Side chains at the interface of a nanobody and a DUF3848 domain-containing protein

The target is a DUF3848 domain-containing protein from Eubacteriales.

Target sequence: MTNEELNTRLYEKMFAEQEQFRDWLLSQPPAEILNHAYEYTVREDILMSLEYHDLEDSQARALLKSGKPLKRIF

Starting nanobody, numbered sequentially along the chain: QVQLQESGGGLVQTGGSLRLSCKASGRTAGIDTVAWSRQAPGKQREFVASISWRGGSTYYSGSVKGRFTVSRDNAKETVYLQMNDLKPEDSAVYYCAAIVRRGSLLQLGEKVYWGRGTQVTVSS

The two are predicted to dock like this:
């Protein structure tokens, strides 16, 4: 698997993870949403960074093994 | 990192039609909007039409409204520009652009990816 393929798979996994997190937050009371606002924005920055930079193969592979790579990085 | 490839350009008579395609590949999940722009020789690049990646909302410049239609085929990750009733002033290189947007407090997250363009020439 090329570095580009690894990072594309990681991006897709992170995107799906963030969509699930967003959906969960939208089902919560407003106070709970506010309690996670910082986490939500940091996760958005992490996800956006993959539009500018790729991770080394070993880093991408390690994060792909995680069930929730965005949660792990945060 | 999104790659875009336009196709479907060519030579057509005034009043004719063409359909342009913009095929997206790479990290396409993050695309917010795909836009068509065009640039005639000696002129600035101008907006033509756009479509939201998920919702399908469309927007058109006044000069093409009613004549051009933008659409999307989700399965093919392709956006189309159907151009009808073509006029010599529509002659240009047509570019598609993919706009990736995310909300961010630390930096405004927007990245625009451009295709190489496809030539449309409308003869009198």
């Amino acid at each position: 698997m090329t570095n580009e393929e690894l990072n594309t798979r990681l991006y897709e996994k992170m995107f799906a993870e963030q969509e699930q997190f967003r959906d969960w937050l939208l089902s919560q009371p407003p106070a709970e949403i506010l309690n996670h606002a910082y986490e939500y924005t940091v996760r958005e920055d992490i996800l956006m960074s993959l539009e500018y930079h790729d991770l080394e193969d070993s880093q991408a592979r390690a994060l792909l093994k995680s069930g929730k790579p965005l949660k792990r990085i945060f | 990192q999104v790659q875009l490839q336009e196709s479907g350009g060519g030579l057509v008579q005034t009043g004719g039609s063409l359909r342009l395609s913009c095929k997206a590949s790479g990290r396409t999940a993050g695309i917010d909007t795909v836009a068509w722009s065009r640039q005639a020789p000696g002129k600035q690049r101008e907006f033509v039409a756009s479509i939201s990646w998920r919702g399908g909302s469309t927007y058109y410049s006044g000069s093409v409204k009613g004549r051009f239609t933008v659409s999307r085929d989700n399965a093919k990750e392709t956006v189309y520009l159907q151009m009808n009733d073509l006029k010599p002033e529509d002659s240009a290189v047509y570019y598609c652009a993919a706009i990736v947007r995310r909300g961010s407090l630390l930096q405004l997250g927007e990245k625009v990816y451009w295709g190489r363009g496809t030539q449309v020439t409308v003869s009198s």

Every structure and outcome below is computed by a structure prediction model; no experiment has tested any of them.

1. Problem: Gly103 sits in CDR3 of the binder. What does the replacement p.Gly103Lys do to the starting design, which serves as the first parent?

Solution: The predicted effect is neutral, so the parent stays as it is. Gly103 makes a backbone hydrogen bond to the target's Glu44. In the model Lys103 loses that bond and has only slight contact with Glu44. Opposite charges alone, it seems, do not guarantee a useful contact here.

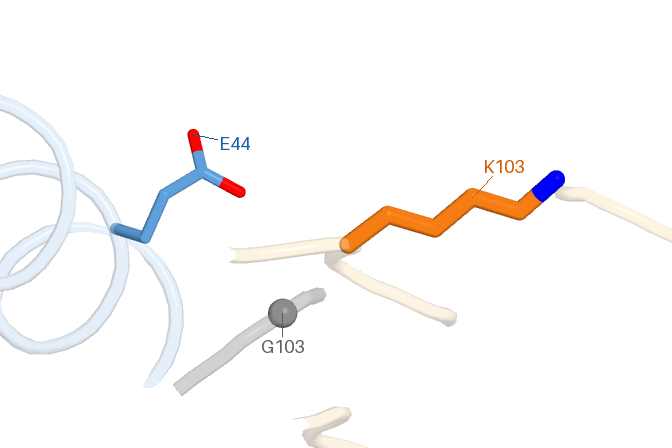
Close-up of p.Gly103Lys near the target's Glu44, with the old side chain gray, the new one orange and the target residue blue. These views use one predicted model apiece and draw its polar contacts as dashes; some don't hold up in repeat predictions, and the text doesn't count them.

2. Problem: What if two CDR3 positions change together, p.Gly103Trp and p.Gln107Tyr?

Solution: This round comes out far ahead in the prediction, and both replacements carry forward into a new parent. Trp103 keeps the backbone hydrogen bond to the target's Glu44 and adds packing against Tyr40 and Glu44. Gln107 has little contact with Asp45, whereas Tyr107 packs against Met48, Ser49 and Tyr52. Two large aromatic side chains probably cover more of the target's surface, though the round cannot say which matters more.

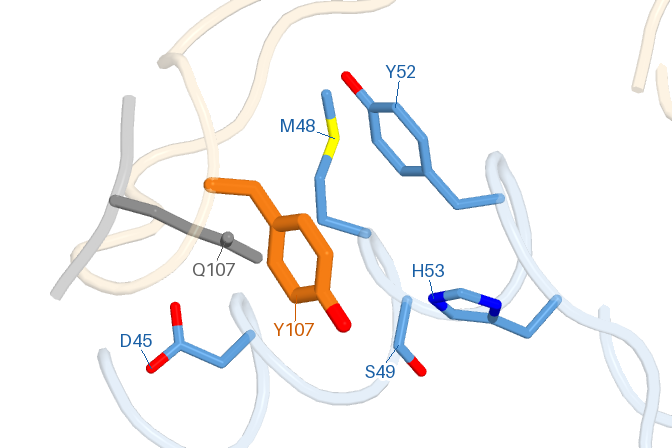
Close-up of p.Gln107Tyr with the target's Met48, Ser49 and Tyr52.

3. Problem: One CDR1 and three CDR3 residues change at once: p.Gly26Glu, p.Arg102Leu, p.Trp103Met and p.Ser104Gly. How does the parent take it?

Solution: The modelled interface deteriorates badly, and the parent is kept. Arg102 forms a salt bridge with the target's Glu44; Leu102 still packs there but has no charge to offer, a likely part of the loss. Met103 no longer packs on Glu44, Gly104 gives up the serine's hydrogen bond to Asp45, and Glu26 brings a negative charge close to the target's Glu4. The blame cannot be divided among the four.

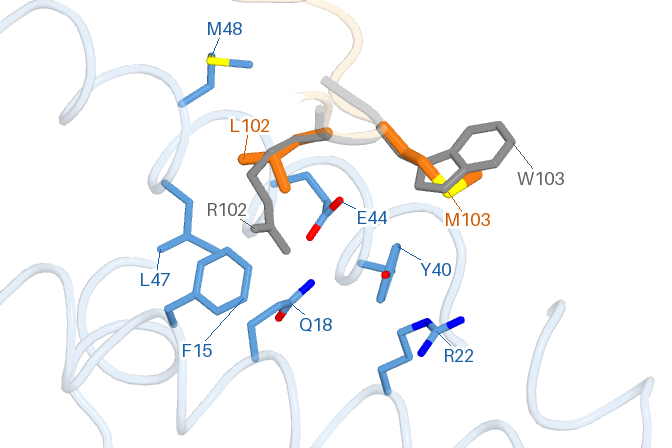
Close-up of p.Arg102Leu and p.Trp103Met with the target's Tyr40, Glu44, Leu47 and Met48.

4. Problem: Can the binder accept p.Gly30Ile in CDR1 together with p.Leu105Met, p.Leu106Ile and p.Tyr113Asn in CDR3?

Solution: It falls far behind in the prediction, and the parent stands. The model no longer places the binder reliably, so the new side chains have no contacts to read. In the parent, Tyr113 hydrogen-bonds to the target's Glu51, including its backbone, and packs on it. Asn113 is smaller and lacks the aromatic ring, which may contribute, but four changes arrive together.

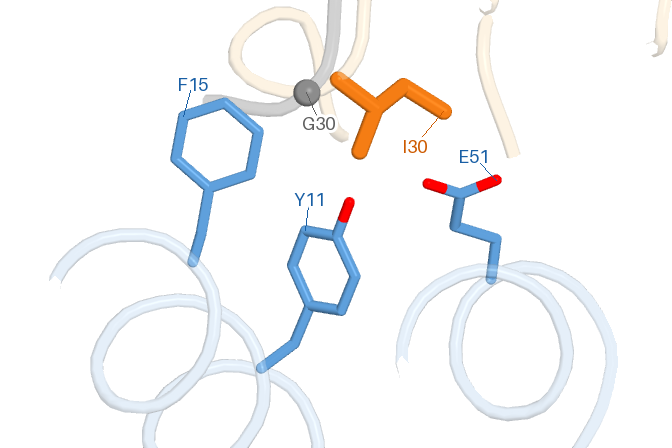
Close-up of p.Gly30Ile with the target's Tyr11, Phe15 and Glu51.

5. Problem: What happens when Ser104, in the middle of CDR3, becomes tyrosine through p.Ser104Tyr alone?

Solution: The predicted effect is strongly negative, and the parent remains. Ser104 hydrogen-bonds to the target's Asp45 and packs against Met48. With Tyr104 the predicted placement becomes unreliable. Because this is the only change, the loss belongs to it; the much bulkier side chain probably does not fit where serine does.

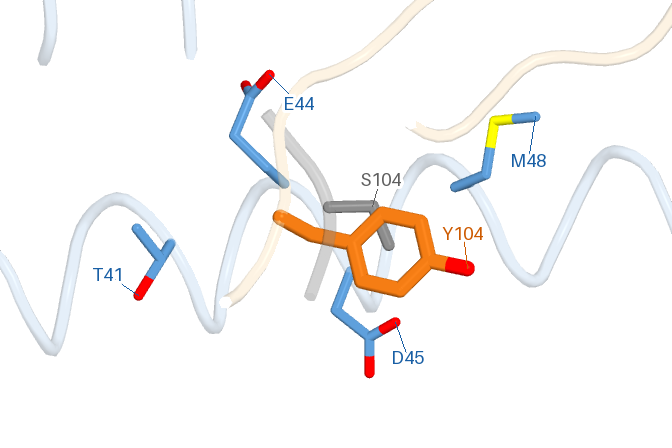
Close-up of p.Ser104Tyr with the target's Thr41, Glu44, Asp45 and Met48.

6. Problem: Tyr107, also in CDR3, is now tested by itself. Does p.Tyr107Val serve as well?

Solution: No, it comes out far behind in the prediction, and Tyr107 stays. Val107 still packs against the target's Met48 and Tyr52 but loses Ser49. Nearby, Leu106 loses its backbone hydrogen bond to Asp45, and Arg102 trades Leu47 for Phe15. The smaller, non-aromatic side chain probably fills this patch less well.

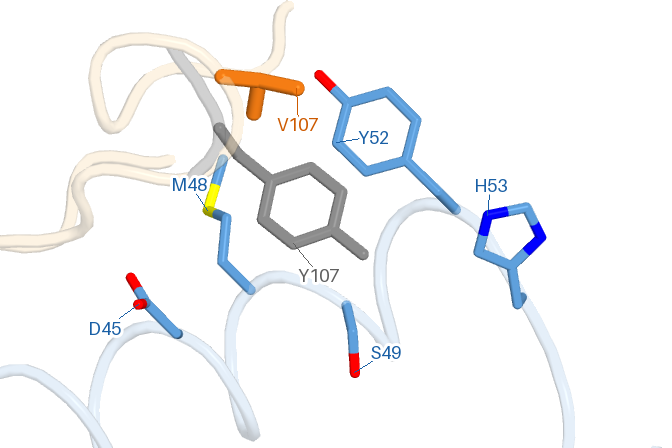
Close-up of p.Tyr107Val with the target's Met48, Ser49 and Tyr52.

7. Problem: How does the parent respond to two aromatic replacements in CDR3, p.Leu106Phe and p.Tyr113His?

Solution: It comes out behind in the prediction, plainly but not drastically, and neither is adopted. Phe106 keeps both the backbone hydrogen bond to the target's Asp45 and the packing on it. His113 retains one hydrogen bond to Glu51, but the bond to that residue's backbone and the packing disappear. The smaller histidine ring may cover Glu51 less well, though the pair is not separated.

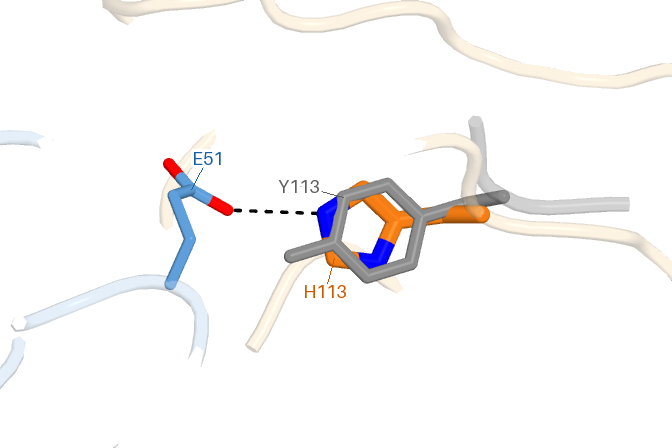
Close-up of p.Tyr113His with the target's Glu51.

8. Problem: Four positions across three loops change: p.Gly30Trp in CDR1, p.Arg54Leu in CDR2, and p.Arg102Phe and p.Leu106Trp in CDR3. What is the result?

Solution: The modelled interface deteriorates severely, and the parent is retained. No dependable placement emerges for the variant. Two arginines vanish: Arg54, which packs on the target's Phe15, and Arg102, which forms the salt bridge with Glu44. Phe102 cannot replace that charge, a probable factor among several.

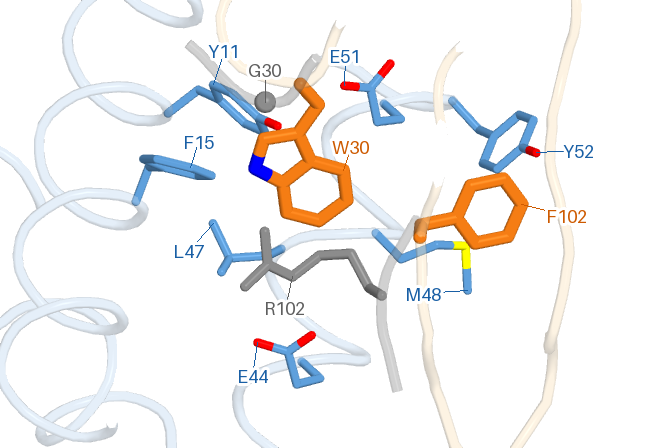
Close-up of p.Arg102Phe and p.Gly30Trp with the target's Tyr11, Phe15, Glu44 and Met48.

9. Problem: Would a smaller set, p.Gly30Leu in CDR1 and p.Leu106Thr in CDR3, be tolerated?

Solution: The prediction puts it far behind, and the parent is unchanged. The binder's position again becomes uncertain. Gly30 has only faint contact with the target's Tyr11 and Phe15, while Leu106 packs on Asp45 and hydrogen-bonds to it through its backbone. Thr106 is smaller and less greasy, which may weaken the packing, but Leu30 could equally be at fault.

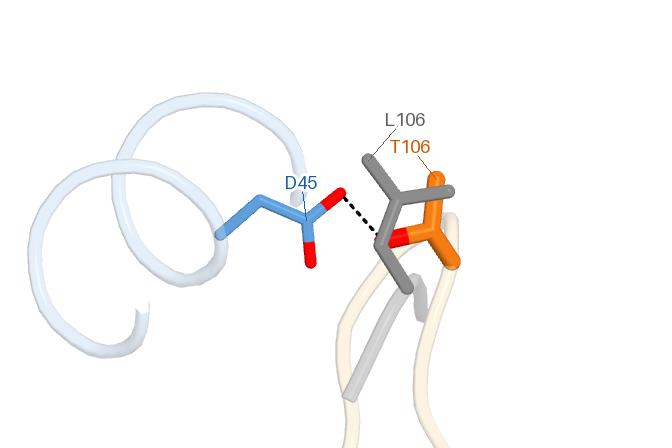
Close-up of p.Leu106Thr with the target's Asp45.

10. Problem: Leu108 lies further along CDR3. What does p.Leu108Gly change?

Solution: It comes out ahead in the prediction, and Gly108 joins the parent. Contact with the target's Met48 is marginal before and after, so little is given up. Val100 now packs on Met48 as well, but the contacts do not really explain the gain.

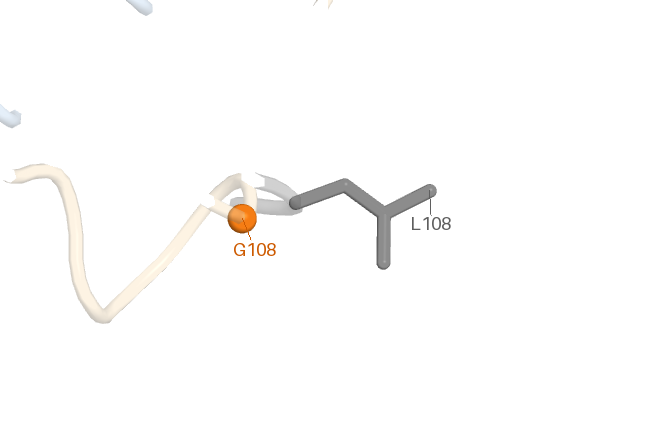
Close-up of p.Leu108Gly, where no target residue lies close enough to be drawn.

11. Problem: Two CDR2 and two CDR3 residues change together: p.Ser52Tyr, p.Trp53Ala, p.Leu105Lys and p.Gly109Gln. Does the new parent benefit?

Solution: Yes, the modelled interface improves plainly, and all four replacements carry forward. Positions 52 and 53 have no lasting contact with the target either way, and 109 stays at the margin near Met48. Lys105 keeps the backbone hydrogen bond to Asp45 but loses packing on Thr41. Elsewhere, Arg54 exchanges packing on Phe15 for a salt bridge with Glu19, and Val100 lets go of Met48. These mixed shifts leave the gain unexplained, and no single change can claim it.

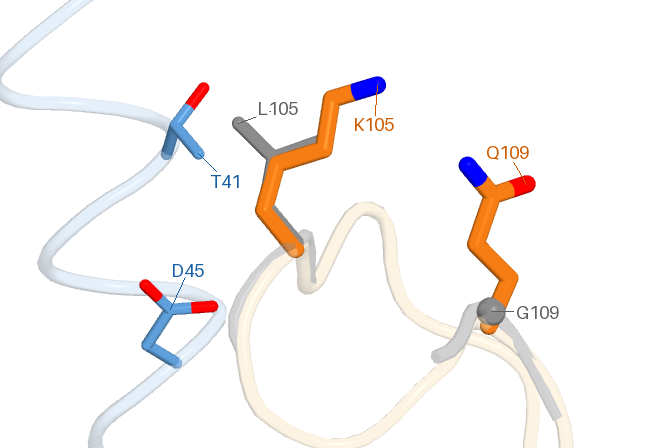
Close-up of p.Leu105Lys and p.Gly109Gln with the target's Thr41 and Asp45.

12. Problem: What becomes of the parent with p.Arg27Pro in CDR1 and p.Tyr107Phe in CDR3?

Solution: The predicted effect is strongly negative, so both are dropped. The variant has no trustworthy placement. In the parent, Arg27 forms salt bridges with the target's Glu4 and Asp54, hydrogen-bonds to the backbone of Leu50 and packs on Asn7, Thr8 and Tyr11. Proline has no charge with which to replace those salt bridges, a likely cause, although Phe107 is present too.

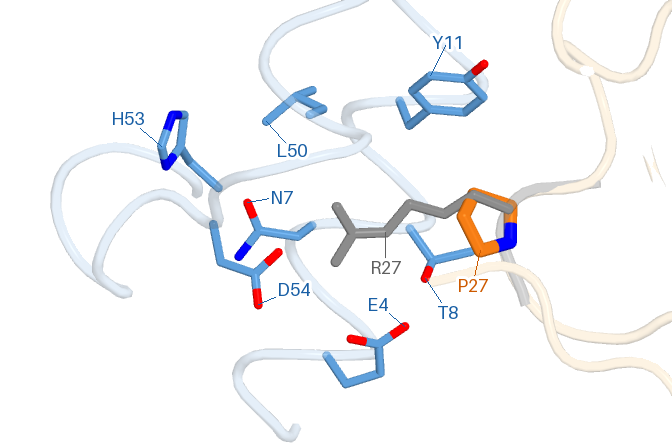
Close-up of p.Arg27Pro, laid onto the parent's pose, with the target's Glu4, Tyr11, Leu50 and Asp54.

13. Problem: Now p.Tyr107Phe appears with a different partner, p.Arg54Lys in CDR2. Does the outcome differ?

Solution: This time the prediction shows next to no change, and the parent stays. Phe107 still packs on the target's Asp45, Met48, Ser49 and Tyr52, losing only His53. Lys54 gives up the salt bridge with Glu19 and remains near the like-charged Arg22. Keeping an aromatic ring at 107 probably preserves most of the packing there.

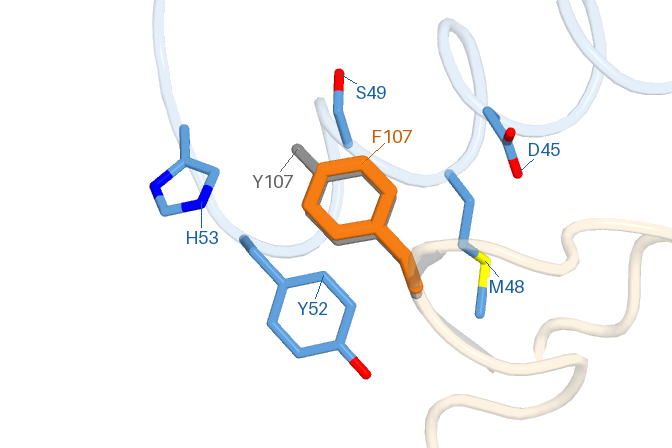
Close-up of p.Tyr107Phe with the target's Asp45, Met48, Ser49, Tyr52 and His53.

14. Problem: Arg102 in CDR3 changes alone. Is p.Arg102Thr acceptable?

Solution: It lands far behind in the prediction, and arginine is kept. The model loses its hold on the binder's placement. Arg102 packs on the target's Glu44, Leu47 and Met48 and forms a salt bridge with Glu44; threonine is shorter and uncharged, so it probably cannot stand in. Here the loss rests on a single change.

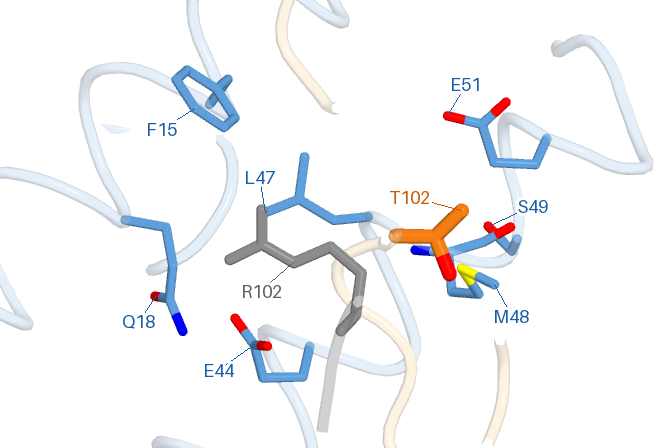
Close-up of p.Arg102Thr, laid onto the parent's pose, with the target's Glu44, Leu47 and Met48.

15. Problem: The parent has changed since p.Ser104Tyr was first tried. Does the same replacement fare differently now?

Solution: It does not: the modelled interface again deteriorates sharply, and Ser104 stays. Serine hydrogen-bonds to the target's Asp45 and packs on both Asp45 and Met48, while the tyrosine variant yields no firm placement. Excess bulk remains the likeliest reason.

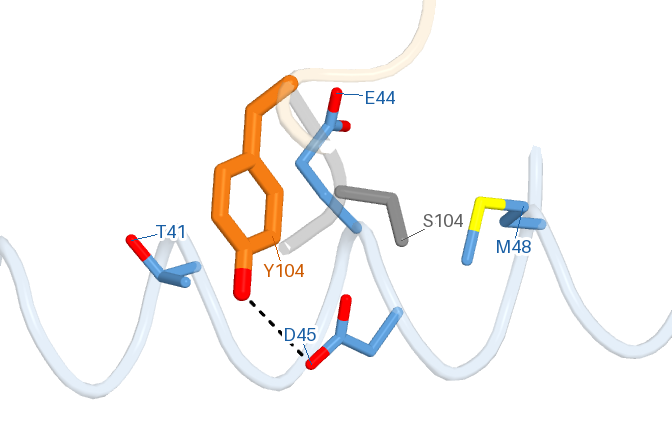
Close-up of p.Ser104Tyr in the newer parent, with the target's Glu44, Asp45 and Met48.

16. Problem: Four CDR3 residues change: p.Trp103Gly, p.Lys105Phe, p.Gln109Glu and p.Lys111Phe. What follows?

Solution: The variant drops far behind in the prediction, and none is kept. Its placement is too uncertain to interpret. Trp103 packs on the target's Tyr40 and Glu44, and Lys111 packs on Tyr52. Removing the large tryptophan side chain probably costs contact area, but the other three may also matter.

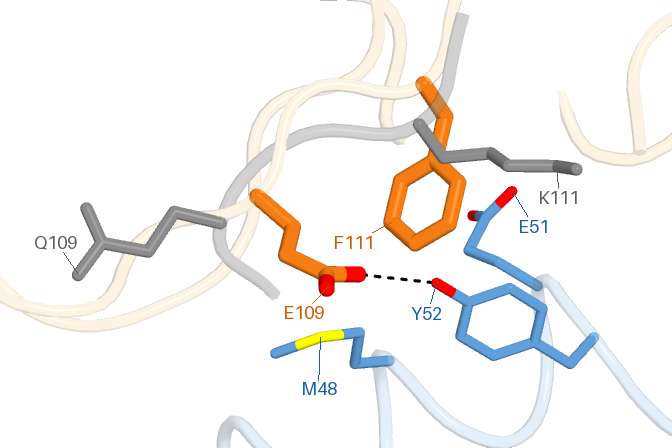
Close-up of p.Lys111Phe and p.Gln109Glu with the target's Met48, Glu51 and Tyr52.

17. Problem: Can a small polar residue take over in CDR1, with p.Arg27Ser, while CDR3 receives p.Gln109Arg?

Solution: The predicted effect is heavily negative, and the parent holds. Serine is uncharged, so it cannot form Arg27's salt bridges with the target's Glu4 and Asp54; that is a likely reason for the lost placement. Position 109 is only marginally in contact, yet Arg109 cannot be cleared.

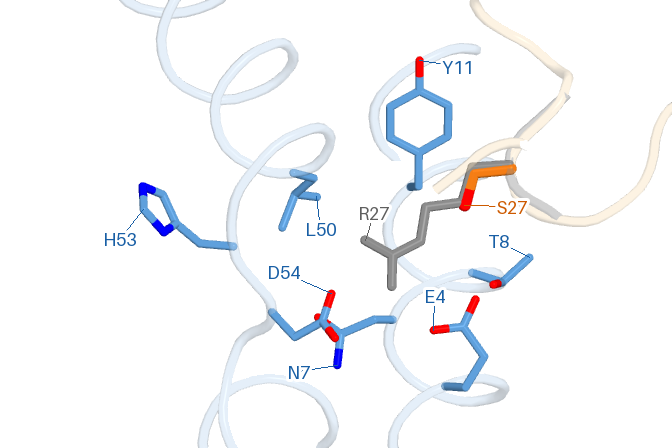
Close-up of p.Arg27Ser, laid onto the parent's pose, with the target's Glu4, Leu50 and Asp54.

18. Problem: What if p.Tyr52Arg in CDR2 joins p.Val100Ile, p.Trp103Gly and p.Gly108Tyr in CDR3?

Solution: It comes out far behind in the prediction, and the parent is kept. Ile100 gains packing on the target's Met48, and Tyr107 and Gln109 gain hydrogen bonds to Asp45. Against that, Gly103 keeps its backbone bond to Glu44 but loses tryptophan's packing, Arg27 loses its salt bridge with Glu4, and Gln1 loses bonds to Leu50 and Asp54. The missing aromatic bulk at 103 probably contributes.

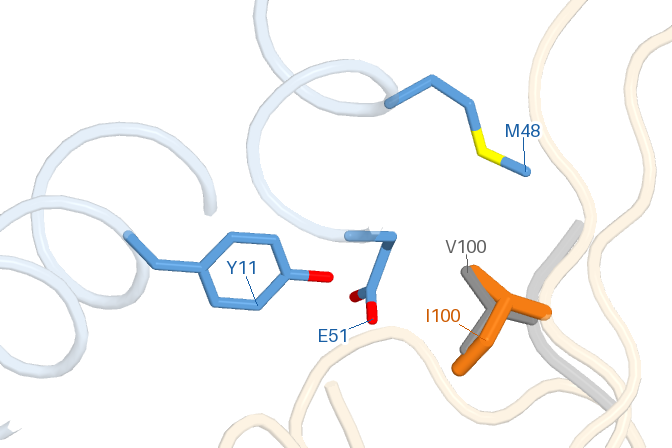
Close-up of p.Val100Ile with the target's Tyr11, Met48 and Glu51.

19. Problem: How does the parent cope with p.Gly26Val and p.Gly30Tyr in CDR1 plus p.Leu106Gly and p.Tyr113Asp in CDR3?

Solution: Poorly: the modelled interface deteriorates by a large margin, and all four are rejected. No secure placement is found. Asp113 would put a negative charge where Tyr113 meets the target's Glu51, so repulsion is a plausible contributor, but the four effects cannot be separated.

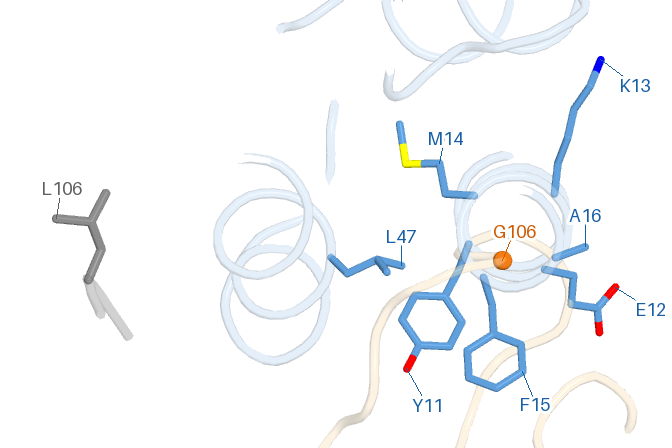
Close-up of p.Leu106Gly, laid onto the parent's pose, with the target's Tyr11, Phe15 and Leu47.

The overall best is the design from round 11, which comes out far ahead of the starting nanobody in the prediction. It carries p.Ser52Tyr, p.Trp53Ala, p.Gly103Trp, p.Leu105Lys, p.Gln107Tyr, p.Leu108Gly and p.Gly109Gln.

Final design: QVQLQESGGGLVQTGGSLRLSCKASGRTAGIDTVAWSRQAPGKQREFVASIYARGGSTYYSGSVKGRFTVSRDNAKETVYLQMNDLKPEDSAVYYCAAIVRRWSKLYGQEKVYWGRGTQVTVSS

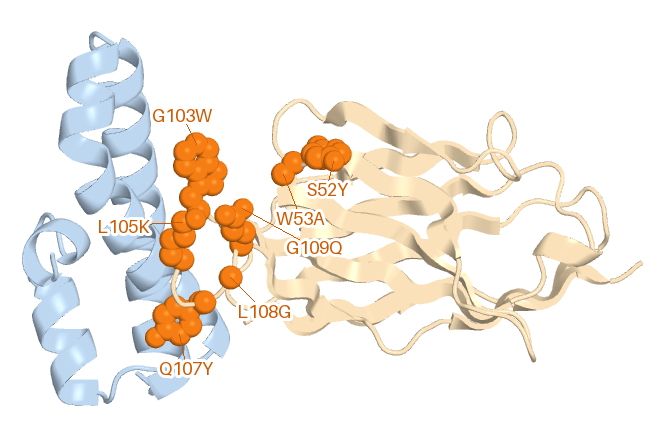
The whole final complex, with the target pale blue, the binder pale orange and the side chains that differ from the start as orange spheres.

What does this target want from a binder? The predictions favor a CDR3 that matches the target's acidic and greasy patches side by side. Position 102 needs a positive charge for Glu44: arginine works, and threonine fails even alone. Position 104 wants something small and polar beside Asp45, and tyrosine fails there twice. Position 107 calls for an aromatic ring over Met48, Ser49 and Tyr52; phenylalanine seems close to tyrosine, while valine falls well short. Tryptophan at 103 is favored too, though its benefit is never isolated.

Other lessons are less certain because edits came together. Arg27 in CDR1, facing Glu4 and Asp54, seems worth keeping, as does Tyr113 against Glu51. Leu106 and Gly30 are best left alone, since every round that changes them comes out behind. Position 54 looks more forgiving, at least from arginine to lysine. Glycine at 108 is favored without a clear contact to explain it. The things to avoid are losing the charge at 102, adding bulk at 104, giving up the ring at 107 and placing negative charge near Glu4 or Glu51.